Scientist: Which surface of the target, an ABM domain-containing protein from Bacillaceae, does this nanobody cover?

The target sequence: MLIIHAKSFVKPEFKEEYLEKVNVMIAGSRKEEGNVSYSLFQDTENENAFMMVEVWRDAEAVALHEKSDHFVQFVTNAKEFFSAPLELKVFAGEEAKLS

The starting nanobody: EVQLLESGGGEVQPGGSLRLSCAASGFTGLPPYASWYRQAPGKQREWVSIIYLLGETKYAESVKGRFTISRDNAKNTLYLQMSSLRAEDTAVYYCARAYFPVEDGDEDGFDYWGQGTLVTVKP

Colleague: It covers a helical stretch from target Ala59 to Lys79 and a neighbouring strand bearing Leu86, Leu88 and Val90. Numbering is sequential along each chain, not an antibody scheme. All structures and binding changes here are computed, not measured.

Scientist: Binder Glu56, in CDR2, forms a salt bridge with target Lys67 but lies near Glu66. Is predicted binding stronger or weaker with E56S?

Colleague: Stronger, so E56S carries forward. Ser56 only grazes target Ala63, Glu66 and Lys67. Binder Tyr52 gains packing on Lys67, while Pro32 and Tyr33 lose some. Relieving repulsion probably outweighs losing the bridge.

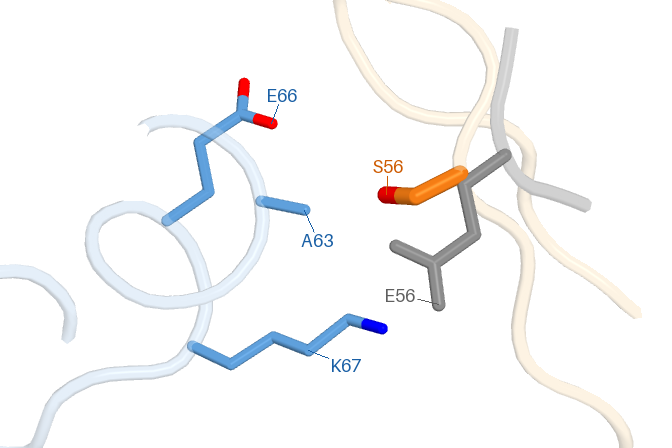
E56S beside target Ala63, Glu66 and Lys67, with the old side chain gray, the new orange and target residues blue. These views use one predicted model apiece and draw its polar contacts as dashes; the discussion ignores those that don't recur across predictions.

Scientist: Binder Glu103, in CDR3, rests against target Val72. Would adding E103Y improve the best design so far?

Colleague: Yes, a predicted improvement, and it stays. Tyr103 lies across target Val72, Val75 and Thr76. Either that packing or removing a charge from this largely nonpolar patch could help.

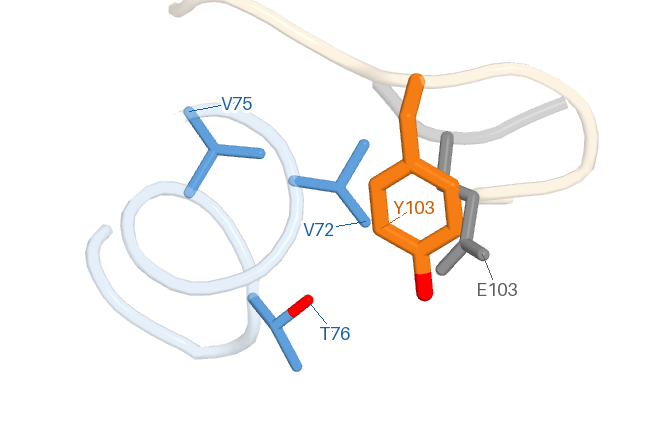
E103Y with target Val72, Val75 and Thr76.

Scientist: Binder Pro32, in CDR1, brushes target Leu88, while Pro101, in CDR3, contacts target Phe71 and Leu86. What does P32V/P101V do to affinity?

Colleague: It lowers predicted affinity sharply, and no reliable binding arrangement emerges. The rigid prolines may shape their loops, but neither mutation can be blamed alone.

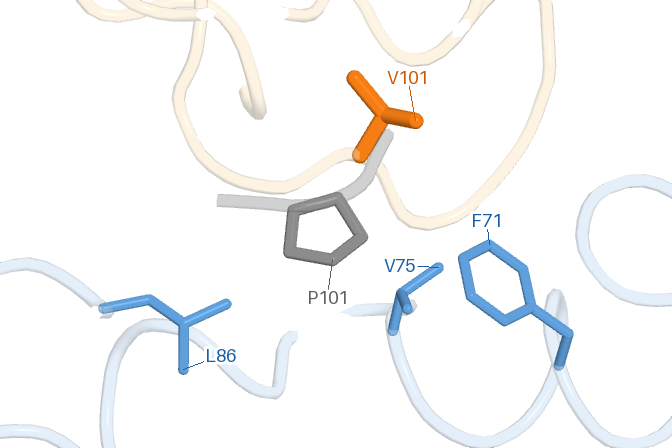
P101V overlaid on the earlier design's pose, with target Phe71, Val75 and Leu86.

Scientist: Binder Tyr52, in CDR2, lies against target Glu66 and Lys67. Does Y52D raise, lower or preserve predicted binding?

Colleague: It lowers it. Asp52 makes no lasting contact, and binder Leu53 loses its backbone hydrogen bond to Glu66, despite new contacts elsewhere. Aspartate is probably too short to replace the ring.

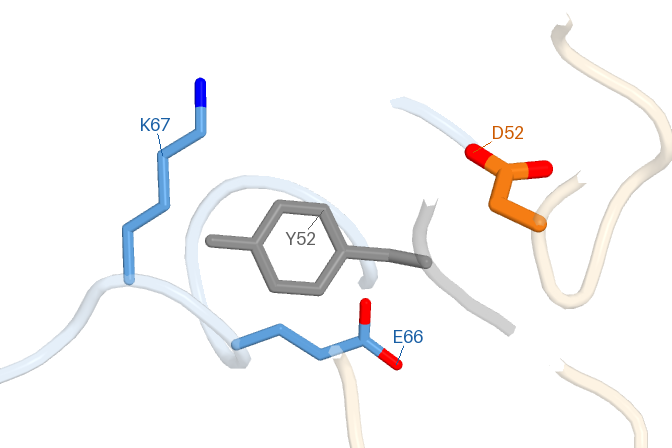
Y52D with target Glu66 and Lys67.

Scientist: Besides that backbone bond, binder Leu53 touches target Val90. In CDR3, the Gly109 backbone hydrogen-bonds to target Lys79. Is L53M/G109E predicted to bind more strongly or more weakly?

Colleague: Far more weakly. Met53 reaches target Leu88 and Val90 but loses the Glu66 bond, while Glu109 keeps its bond and leans on Lys79. These contacts don't explain so large a drop or isolate either mutation.

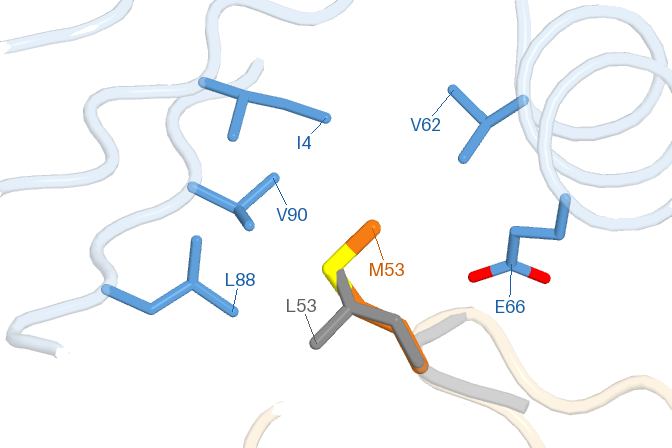
L53M with target Ile4, Val62, Glu66, Leu88 and Val90.

Scientist: Binder Pro101 sits on target Phe71 and Leu86. Would switching to the P101F mutant be an improvement?

Colleague: No, a predicted setback. Phe101 adds target Ala6 and Leu88 to those contacts, while binder Gly109 loses its hydrogen bond. Proline's hold on loop shape may matter more than extra packing.

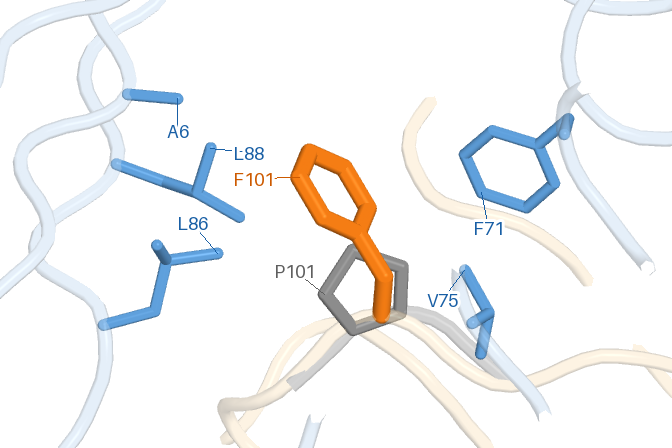
P101F with target Ala6, Phe71, Val75, Leu86 and Leu88.

Scientist: What does Y52W, changing the ring against target Glu66 and Lys67, do to affinity?

Colleague: Nothing meaningful; predicted affinity holds steady, and Tyr52 stays. Trp52 touches both residues, though binder Leu53 loses its backbone bond. Another aromatic ring apparently serves about as well.

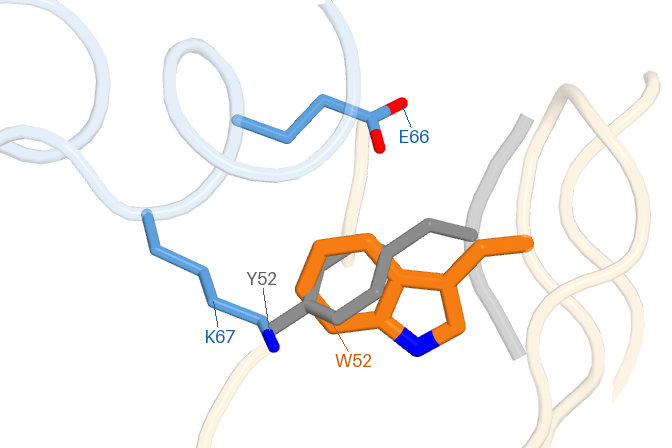
Y52W with target Glu66 and Lys67.

Scientist: And does Y52R, replacing that same tyrosine, raise, lower or preserve binding?

Colleague: It lowers modelled binding. Arg52 still meets target Glu66 and Lys67, but its positive charge lands close to Lys67, probably causing repulsion.

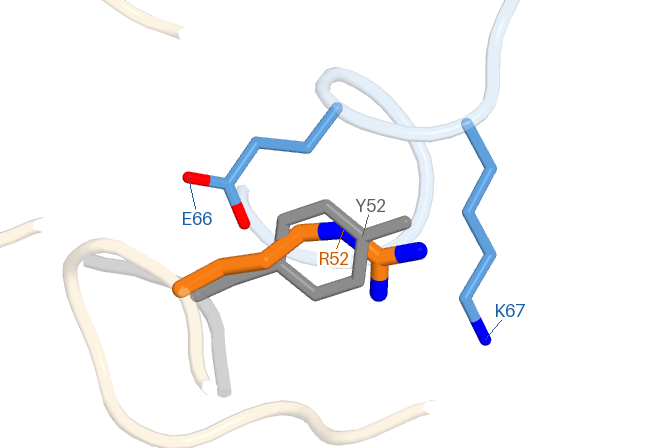
Y52R with target Glu66 and Lys67.

Scientist: Binder Asp111, in CDR3, forms a salt bridge with target Lys79. Is predicted binding stronger or weaker with D111E?

Colleague: Weaker. Glu111 finds no stable partner, and binder Gly109 loses its bond to Lys79. The charge is unchanged, so the bridge seems to depend on side-chain length.

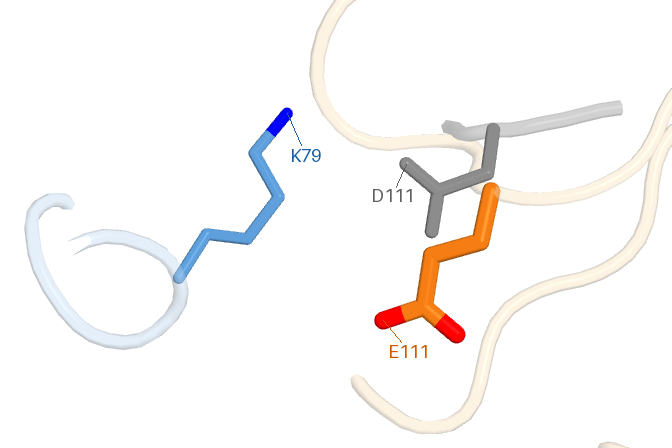
D111E with target Lys79.

Scientist: Binder Tyr33, in CDR1, hydrogen-bonds to target Glu66. Would Y33H improve on the best design so far?

Colleague: No, the prediction is a setback. His33 merely skims target Glu66 and Leu88, probably lacking the reach and geometry of tyrosine's hydroxyl.

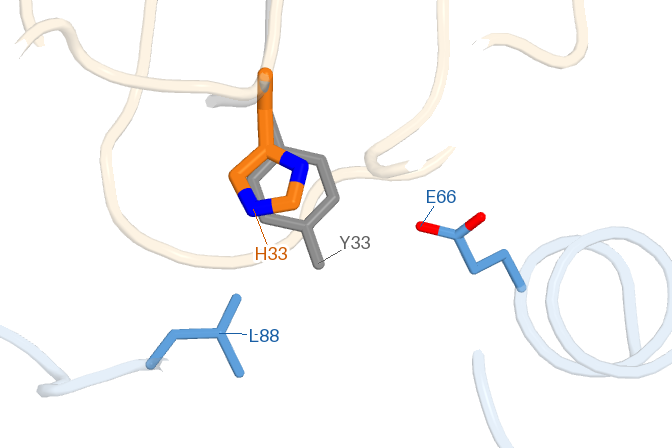
Y33H with target Glu66 and Leu88.

Scientist: Binder Leu53 contacts target Val90 and bonds to Glu66 through its backbone. What does L53N do to predicted affinity?

Colleague: It lowers it greatly. Asn53 hardly engages target Glu66, Leu88 or Val90. Binder Leu54 also leaves target Ala59, and Gly109 loses its bond. A polar amide likely suits this hydrophobic spot poorly.

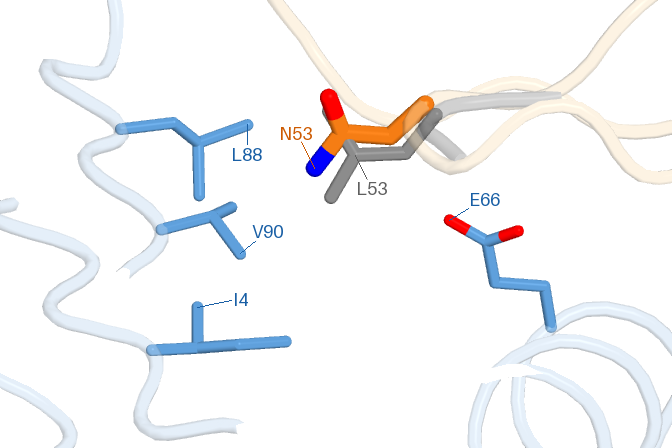
L53N with target Ile4, Glu66, Leu88 and Val90.

Scientist: Binder Tyr103 covers target Val72, Val75 and Thr76. Does Y103G raise, lower or preserve predicted binding?

Colleague: It preserves it, and Tyr103 stays. Gly103 just brushes Val75, and binder Gly109 loses its bond. That bond therefore looks dispensable, and E103Y probably helps mainly by removing glutamate.

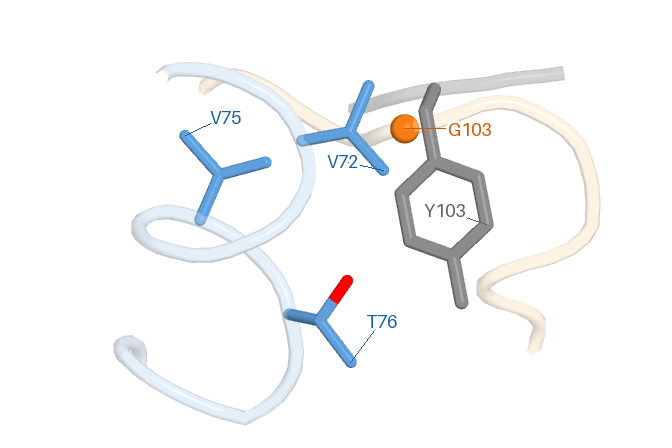
Y103G with target Val72, Val75 and Thr76.

Scientist: Binder Leu54, in CDR2, contacts target Ala59, Val62 and Val90. Phe100, in CDR3, nestles among target Val75, Ala78, Lys79, Phe82 and Leu86. Is binding stronger or weaker with L54W/F100Q?

Colleague: Far weaker in the prediction, with no dependable placement on the target. Tryptophan may crowd its site, and glutamine may forfeit hydrophobic packing, but their effects can't be separated.

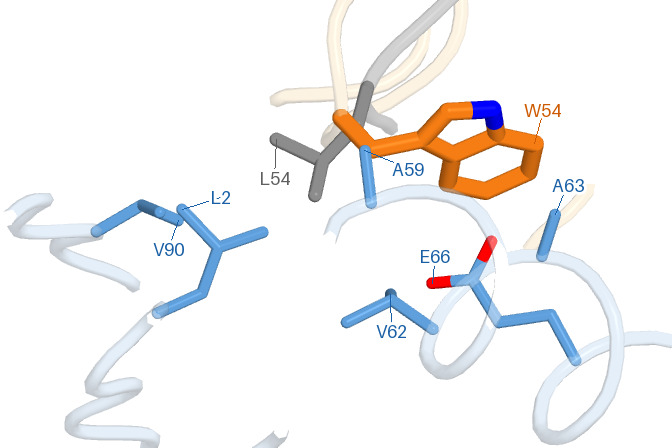
L54W with target Leu2, Ala59, Val62, Ala63, Glu66 and Val90.

Scientist: Binder Tyr52 rests on target Glu66 and Lys67, while Lys58, also in CDR2, has no consistent contact. Would Y52K/K58D be an improvement?

Colleague: Yes, a predicted improvement, and both carry forward. Lys52 lies against Glu66 alone, and Asp58 forms a salt bridge with Lys67. The pair plausibly complements the target's adjacent charges, avoiding Arg52's close approach to Lys67, though neither mutation earns separate credit.

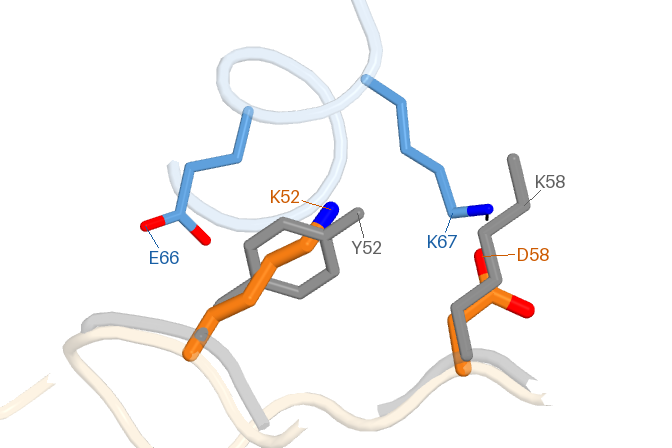
Y52K/K58D with target Glu66 and Lys67.

Scientist: Binder Tyr33 still hydrogen-bonds to target Glu66. What does Y33K do to affinity?

Colleague: It lowers predicted affinity steeply. Lys33 holds no steady contact, and the nanobody shifts, gaining packing on target Leu2 and Leu88 while binder Lys52, Ser56 and Asp58 lose their partners. Opposite charge alone apparently cannot replace a well-placed tyrosine.

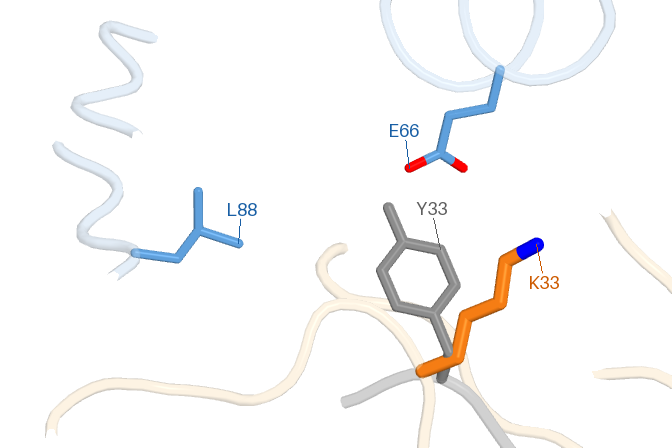
Y33K with target Glu66 and Leu88.

Scientist: Binder Leu53 now rests just on target Val90. Does L53I raise, lower or preserve predicted binding?

Colleague: It lowers it. Ile53 touches target Leu88 and Val90, but binder Ser56 loses target Ala63, and Tyr103 loses target Thr76. Branching nearer the backbone may disturb the fit.

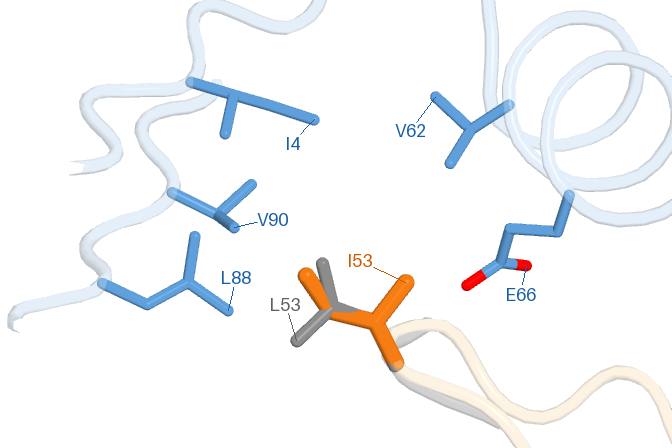
L53I with target Ile4, Val62, Glu66, Leu88 and Val90.

Scientist: Which design ranks best overall?

Colleague: Y52K/E56S/K58D/E103Y. It is predicted to bind far better than the start, with moderate confidence in its interface.

Its sequence: EVQLLESGGGEVQPGGSLRLSCAASGFTGLPPYASWYRQAPGKQREWVSIIKLLGSTDYAESVKGRFTISRDNAKNTLYLQMSSLRAEDTAVYYCARAYFPVYDGDEDGFDYWGQGTLVTVKP

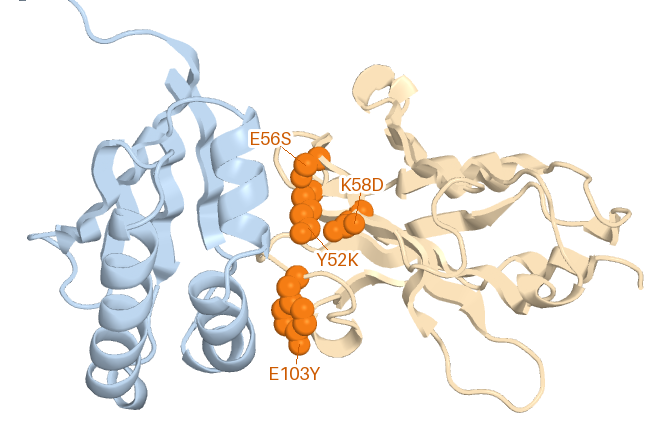
The whole final complex, with the target pale blue, the binder pale orange and side chains differing from the start as orange spheres.

Scientist: So what does this target want from a binder?

Colleague: The predictions favor hydrophobic packing alongside carefully placed polar groups. Binder Leu53 and Leu54 cover the area around target Val90, while Phe100 and Pro101 sit around target Leu86. Target Glu66 and Lys67 suit binder Tyr33, a small neutral Ser56 and the Lys52/Asp58 pair. Target Lys79 suits the short acid Asp111. Binder position 103 accepts tyrosine or glycine.

They disfavor glutamate at binder positions 56, 103 and 111, aspartate or arginine at 52, and the tested replacements for Tyr33, Leu53 and Pro101, even those that touch more target residues.